# A minibinder against an actinomycete 8-oxo-dGTP diphosphatase

The surface that this minibinder covers on 8-oxo-dGTP diphosphatase from Actinomycetes has two main parts: a ridge formed by a tyrosine and two prolines, and a hydrophobic patch of strands bordered by a loop. Charged side chains lie nearby.

Target sequence: MTDVLPAGQGGPLIVAAALVREGAFFAARRTYPPTLAGLWEFPGGKCEPGEDAHTALRRECREELGVEIAVHDEVRPGPDAGPGAASGAGSAERADGPQGAAGDWAGWTLANGLRMRVFRASLLTGEPRLTDAHDDGAWLPLDPAALEVPWIPADVPIVERLLALWARQTARGPGR

Starting binder, 78 residues: PLGPRARAVYERMRRLFGEAAARELMDLVRARVPDPDEIDAFLDSPEGRDLVEDFMYALAQHFEPSSREALEALRREQ

Predicted starting complex, target first:
Amino acid sequence: MTDVLPAGQGGPLIVAAALVREGAFFAARRTYPPTLAGLWEFPGGKCEPGEDAHTALRRECREELGVEIAVHDEVRPGPDAGPGAASGAGSAERADGPQGAAGDWAGWTLANGLRMRVFRASLLTGEPRLTDAHDDGAWLPLDPAALEVPWIPADVPIVERLLALWARQTARGPGR
Amino acid sequence: PLGPRARAVYERMRRLFGEAAARELMDLVRARVPDPDEIDAFLDSPEGRDLVEDFMYALAQHFEPSSREALEALRREQ
């Protein structure tokens, strides 16, 4: 309205899904803008005013992928992640994932003060279908081979964290 | 020549992200809407608004100080 970003210093919260199935997760390749064309990302979009992150993520997955999802825990930086990746200003009430209510972490840092929260999710119904924002989609393995596609740079540390969480989960056994 | 709606979208994008980004957005719009007389109506439609918004937020999410034109435009806040 007055600018590209709405009121509130950082603009709207961005949410994205790490949609997991059978040892793989879904990623999609962008078609525009040209500077991002051919790069891969987690699917997602911005929250609407007043919309909580889980509601926004379910809505975005319906709109962009044509699927219904269950939302699970948040993918957050690890304890030794660099500065910037862990920055946040929220209260404990903003941390509504299983990973706790302890932080004032507001999401992974993007450009222009925007922040993105990424949640592991599982497919309830449907198969991912792409809109014109993406021209390819793939179930990438939950192992380092997933990093062989060209990711949008901001998503790389998030992919790395997802892989680390998966490896830790599978090493400790289900339910830990 | 651009209609009034397309001109407004172009100038907003140019100010925020530079001439190249503005031309790229209009190339995308022309690819979706081959008839130039229908471009303004497309840009007013839900589909057109979603396209412009997605293009713009994809840039805004990922161009941190590496886009001098966008940074200067955001700072000026006209």
């Amino acid at each position: 309205m007055t600018d590209v970003l709405p009121a509130g210093q950082g603009g709207p919260l961005i949410v994205a899904a790490a949609l997991v199935r059978e040892g793989a997760f879904f990623a999609a390749r962008r078609t525009y803008p040209p500077t991002l064309a051919g790069l891969w990302e987690f699917p997602g979009g911005k929250c609407e005013p007043g919309e909580d992150a889980h509601t926004a993520l379910r809505r975005e997955c319906r709109e962009e992928l044509g699927v219904e999802i269950a939302v699970h825990d948040e993918v957050r930086p690890g304890p030794d992640a660099g500065p910037g990746a862990a920055s946040g200003a929220g209260s404990a009430e903003r941390a509504d994932g299983p990973q706790g209510a302890a932080g004032d972490w507001a999401g992974w840092t993007l450009a222009n003060g925007l922040r993105m929260r990424v949640f592991r999710a599982s497919l309830l119904t449907g198969e991912p279908r792409l809109t014109d924002a993406h021209d390819d989609g793939a179930w990438l393995p939950l192992d380092p081979a997933a990093l062989e596609v060209p990711w949008i740079p901001a998503d790389v540390p998030i992919v790395e964290r997802l892989l680390a969480l998966w490896a830790r989960q599978t090493a400790r056994g289900p339910g830990r | 020549p651009l209609g009034p709606r397309a001109r407004a979208v172009y100038e907003r994008m140019r100010r925020l992200f530079g001439e190249a980004a503005a031309r790229e957005l209009m190339d995308l719009v022309r690819a979706r809407v081959p008839d130039p007389d229908e471009i303004d109506a497309f840009l007013d439609s839900p589909e057109g608004r979603d396209l412009v918004e997605d293009f713009m937020y994809a840039l805004a999410q990922h161009f941190e100080p590496s886009s001098r034109e966008a940074l200067e435009a955001l700072r000026r806040e006209q």

The binder's fourth helix spans both parts, running from the ridge at target Tyr32, Pro33 and Pro34 to the patch at target Ile14, Leu110 and Leu114. Its second helix also meets the ridge.

All structures and outcomes here are computed predictions about the interface, not measurements. Each variant changes binder residues in the running best, initially the starting design, and is compared with it.

## Asp54→Gln, Glu64→Asp and Leu74→Ile

With Asp54→Gln, Glu64→Asp and Leu74→Ile, the design is predicted to bind far worse. Binder Asp54 originally forms a salt bridge with target Arg30 and a hydrogen bond to target Tyr32, while Glu64 and Leu74 make little or no contact. The variant cannot be placed reliably on the target, and which change is responsible remains open.

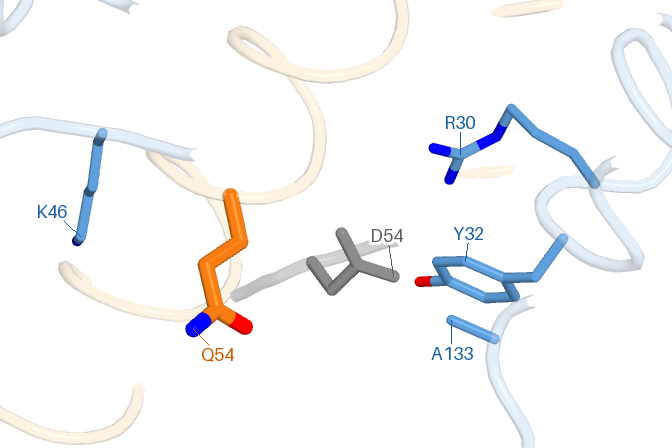
Asp54→Gln near target Arg30 and Tyr32, with the old side chain gray, the new one orange and target residues blue. Each close-up shows one of several predicted models, with close polar atoms joined by dashes; the text counts only contacts that most of the models share.

## Phe17→Leu, Gln61→Met and Gln78→Met

Together, Phe17→Leu, Gln61→Met and Gln78→Met are predicted to boost binding, and the variant becomes the running best. In the fourth helix, Met61 keeps glutamine's contacts with target Ile14 and Leu110 and its backbone hydrogen bond to Ala111, and also reaches Leu114. At the binder's tail, position 78 goes from grazing target Asp3 to resting on Leu114. Position 17 stays off the interface.

Elsewhere, binder Glu64 gains a hydrogen bond to the backbone of target Asn112, while contacts with target Val4 are lost. Methionine plausibly suits the hydrophobic patch better than a polar amide, although no single change can take the credit.

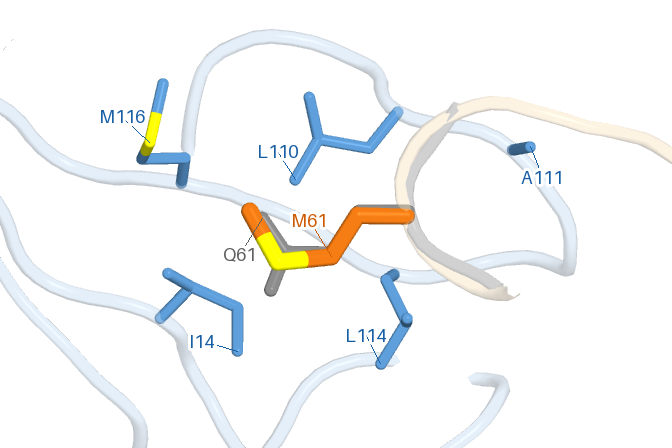
Gln61→Met among target Ile14, Leu110, Ala111 and Leu114.

## Arg32→His, His62→Asp and Phe63→Tyr

The combination of Arg32→His, His62→Asp and Phe63→Tyr is predicted to diminish binding sharply. In the running best, binder Arg32 pairs with target Asp132, His62 lies against target Leu36 and Ile152, and Phe63 covers target Thr35 and Leu36. No dependable arrangement emerges for the variant. Losing a salt bridge or placing a carboxylate beside hydrophobic residues could each be costly.

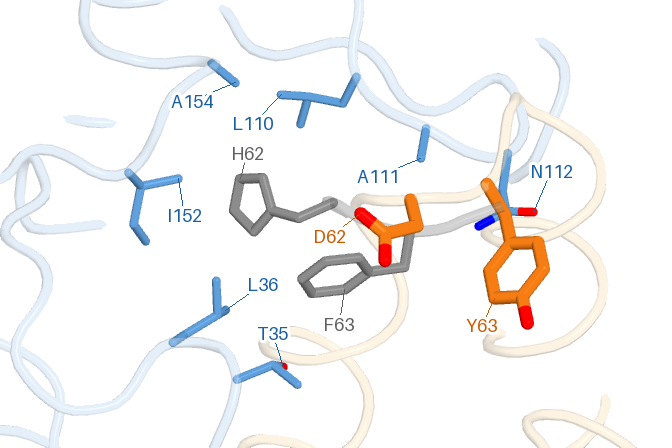
His62→Asp and Phe63→Tyr, overlaid on the earlier design's pose, near target Thr35, Leu36 and Ile152.

## Phe55→Asn

Phe55→Asn alone gives a variant predicted to bind much worse. From the fourth helix, phenylalanine touches both target Tyr32 and Pro33, whereas asparagine retains only Tyr32. Aromatic rings pack well against proline, and a small polar amide probably cannot supply an equivalent surface.

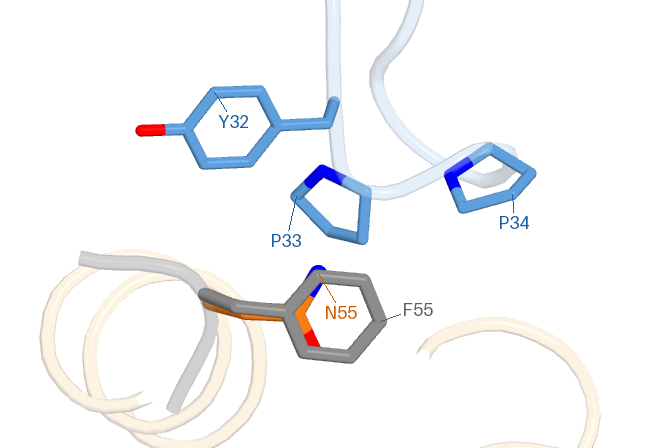
Phe55→Asn beside target Tyr32, Pro33 and Pro34.

## Glu53→Arg, Tyr57→Phe and Met78→Gln

A variant carrying Glu53→Arg, Tyr57→Phe and Met78→Gln is predicted to bind far worse. Beforehand, binder Glu53 brushes target Lys46, Tyr57 sits against target Pro12, Lys46 and Leu114, and Met78 also meets Leu114. The new contacts are too uncertain to describe. Positive charge near the lysine, the missing hydroxyl and a more polar tail are all possible causes.

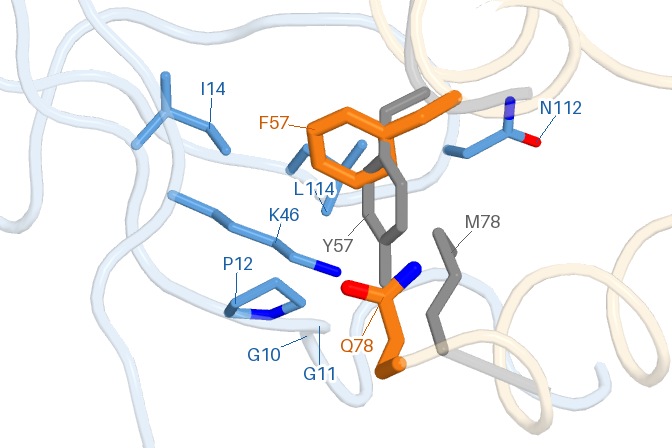
Tyr57→Phe and Met78→Gln with target Pro12, Lys46 and Leu114.

## Leu51→Val

Leu51→Val leaves predicted binding about the same, so the running best stands. This fourth-helix leucine leans on target Tyr32, which the shorter valine scarcely reaches. Close packing from this position appears to contribute little.

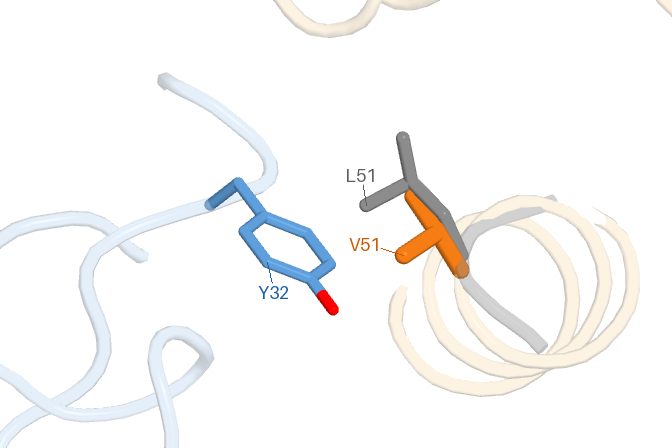
Leu51→Val next to target Tyr32.

## Met61→Arg, Leu74→Met and Arg75→Asn

Met61→Arg, Leu74→Met and Arg75→Asn are jointly predicted to diminish binding greatly. In the running best, Met61 occupies the hydrophobic patch, while in the fifth helix Leu74 contacts target Asn112 and Arg75 skims the same loop. The variant has no well-defined placement. A charge on the patch is a reasonable suspect, but this variant cannot separate the three changes.

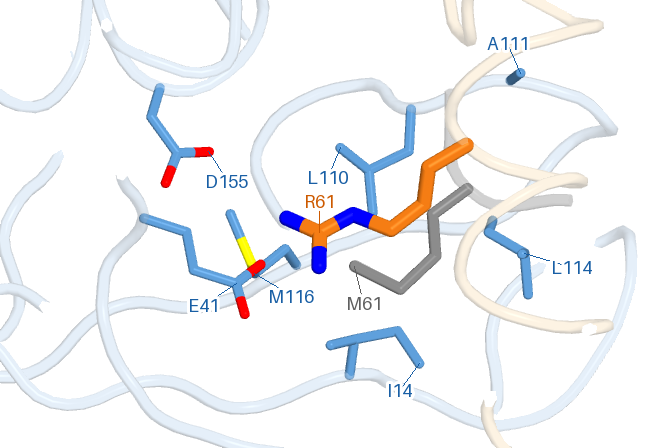
Met61→Arg, overlaid on the earlier design's pose, among target Ile14, Leu110 and Leu114.

## Leu51→Met

With Leu51→Met, predicted binding is essentially unchanged, and leucine is retained. Both side chains lie against target Tyr32. Taken with the valine result, this suggests that the position accepts hydrophobic residues of several shapes.

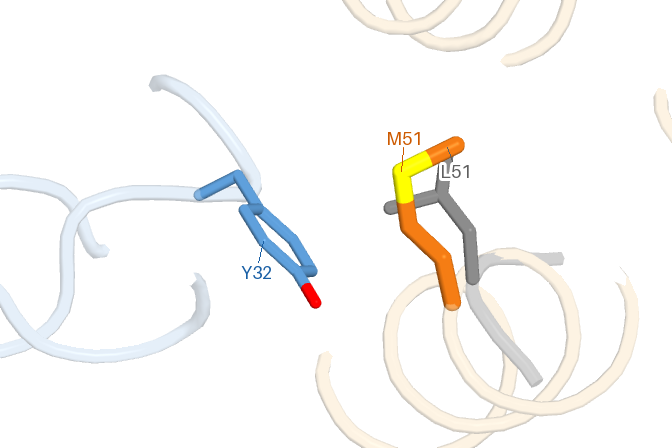
Leu51→Met next to target Tyr32.

## Leu71→Ala

The Leu71→Ala variant is predicted to bind better and becomes the running best. Leucine, in the fifth helix, only grazes target Asn112, and alanine makes no lasting contact. Nearby, binder Glu64 and Arg75 now pack against Asn112, while Pro65 ceases to. The benefit therefore seems indirect: a smaller side chain may let its neighbors settle around the target loop.

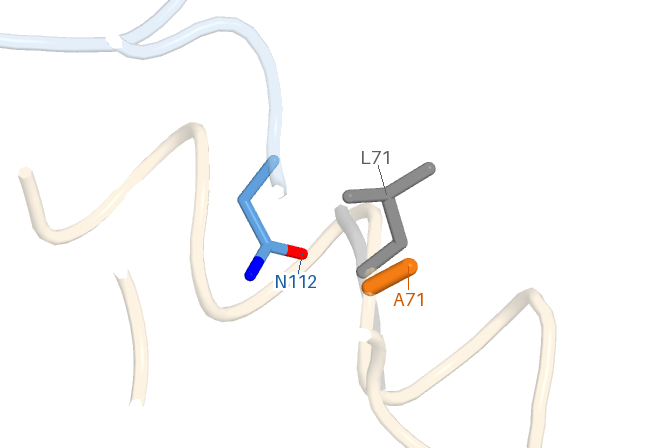
Leu71→Ala near target Asn112.

## Met61→Arg

On its own, Met61→Arg is predicted to diminish binding severely. Methionine nestles among target Ile14, Leu110 and Leu114, and with arginine the complex has no trustworthy geometry. These hydrocarbon side chains probably offer nothing to compensate a charged group for the water it must shed.

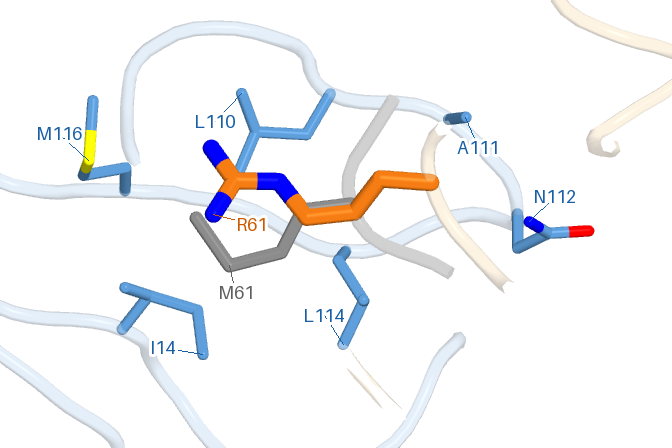
Met61→Arg, superimposed on the earlier design's pose, with target Ile14, Leu110, Leu114 and Met116.

## Leu28→Phe

After Leu28→Phe, in the second helix, the design is predicted to bind far worse. Both residues contact target Tyr32, and at target Asn112 binder Pro65 replaces Glu64 as a packing partner. These small differences do not explain so large a loss, though the rigid ring may fit the ridge less well.

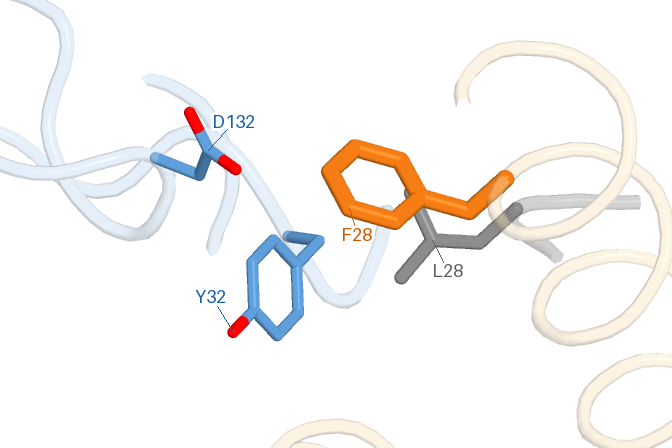
Leu28→Phe beside target Tyr32 and Asp132.

## Met61→Glu

Met61→Glu yields a variant predicted to bind much worse. Methionine's packing against target Ile14, Leu110 and Leu114 gives way to an unresolved interface. Since both charges fare badly here, while neutral glutamine is accommodated in the starting design, the likely problem is burying a charge of either sign.

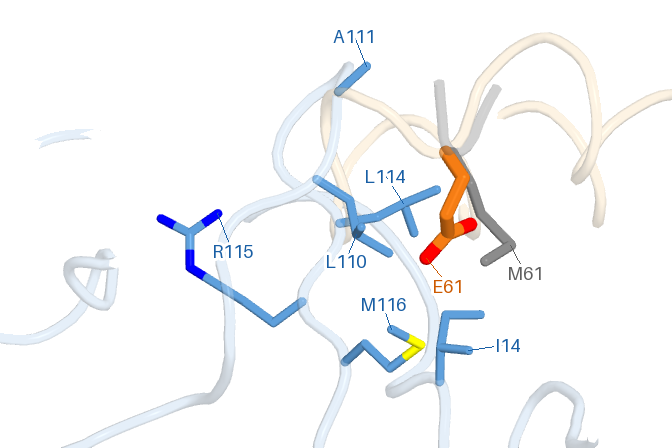
Met61→Glu, overlaid on the earlier design's pose, among target Ile14, Leu110 and Leu114.

## Ala58→Leu, Leu59→Phe and Glu64→Gln

Combining Ala58→Leu, Leu59→Phe and Glu64→Gln is predicted to diminish binding steeply. In the running best, Ala58 and Leu59 both press against target Pro33, and Glu64 hydrogen-bonds to the backbone of target Asn112. Where the variant sits is uncertain. Added bulk may crowd the proline, but an effect of the change at 64 cannot be excluded.

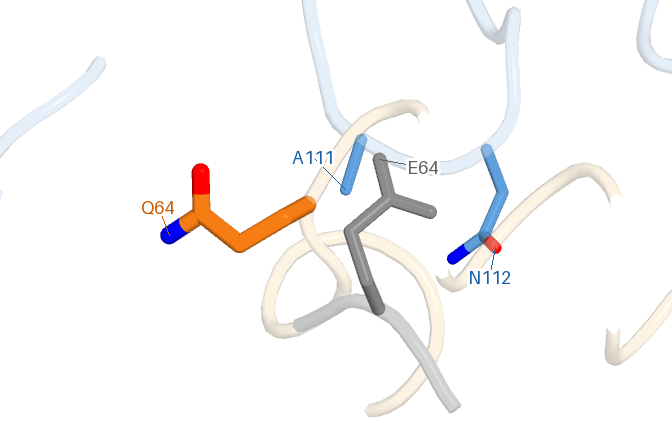
Glu64→Gln, superimposed on the earlier design's pose, near target Ala111 and Asn112.

## Asp54→Ser

The Asp54→Ser variant is predicted to bind about as well as the running best and is not carried forward. Serine gives up the salt bridge to target Arg30 but preserves the hydrogen bond and packing with Tyr32. Binder Met61 also loses touch with target Leu114. The salt bridge thus looks dispensable, so its loss alone is unlikely to explain the earlier variant containing Gln54.

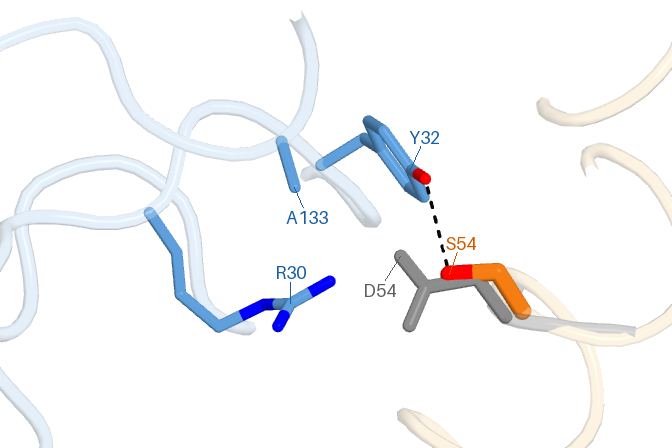
Asp54→Ser with target Arg30, Tyr32 and Ala133.

## Phe55→Arg

Phe55→Arg is predicted to diminish binding greatly. Phenylalanine lies across target Tyr32 and Pro33, whereas the arginine variant finds no convincing position on the target. With both a short polar replacement and a long charged one disfavored, the ridge appears to prefer a broad nonpolar face.

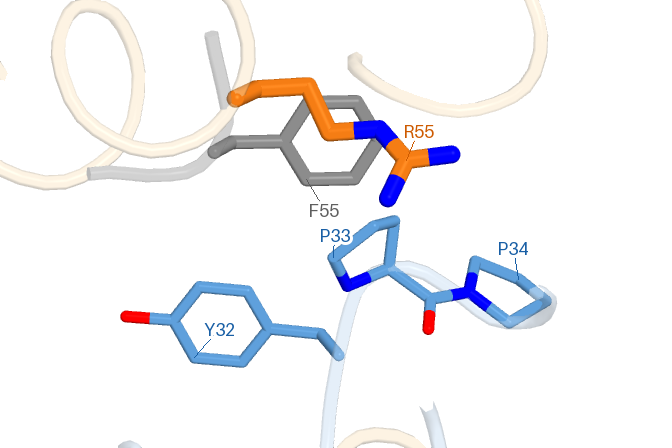
Phe55→Arg, overlaid on the earlier design's pose, beside target Tyr32, Pro33 and Pro34.

## The overall best design

The overall best carries Phe17→Leu, Gln61→Met, Leu71→Ala and Gln78→Met, and is predicted to bind far better than the start, with a confidently modelled interface.

Final sequence: PLGPRARAVYERMRRLLGEAAARELMDLVRARVPDPDEIDAFLDSPEGRDLVEDFMYALAMHFEPSSREAAEALRREM

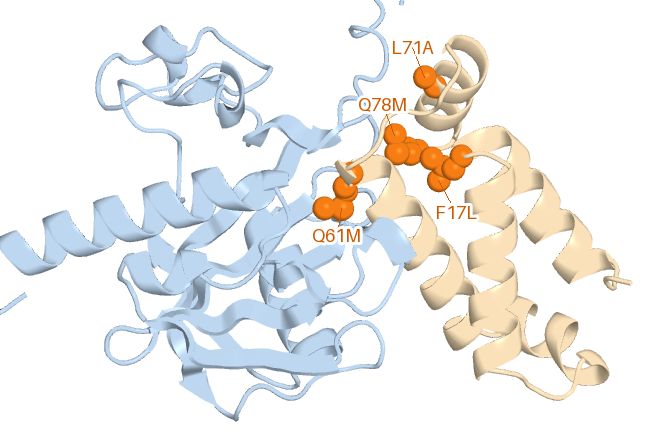
The whole final complex, with the target pale blue, the binder pale orange and side chains that differ from the start as orange spheres.

## What this target wants from a binder

The predictions favor nonpolar side chains on both parts of the site, most clearly binder Phe55 against target Tyr32 and Pro33, and binder Met61 on target Ile14, Leu110 and Leu114. Binder Tyr57, His62, Phe63 and Met78 extend the packing, although their separate contributions are untested. A small residue at binder position 71 is favored, perhaps because it helps Glu64 and Arg75 close around target Asn112.

There is latitude at binder position 51, where leucine, valine and methionine are comparable, and at 54, where either aspartate or serine hydrogen-bonds to target Tyr32. The predictions argue against charge at binder position 61, polar or charged replacements at 55, and phenylalanine in place of leucine at 28. More tentatively, since the evidence comes from combined changes, they also discourage extra bulk at 58 and 59 and an acidic residue at 62.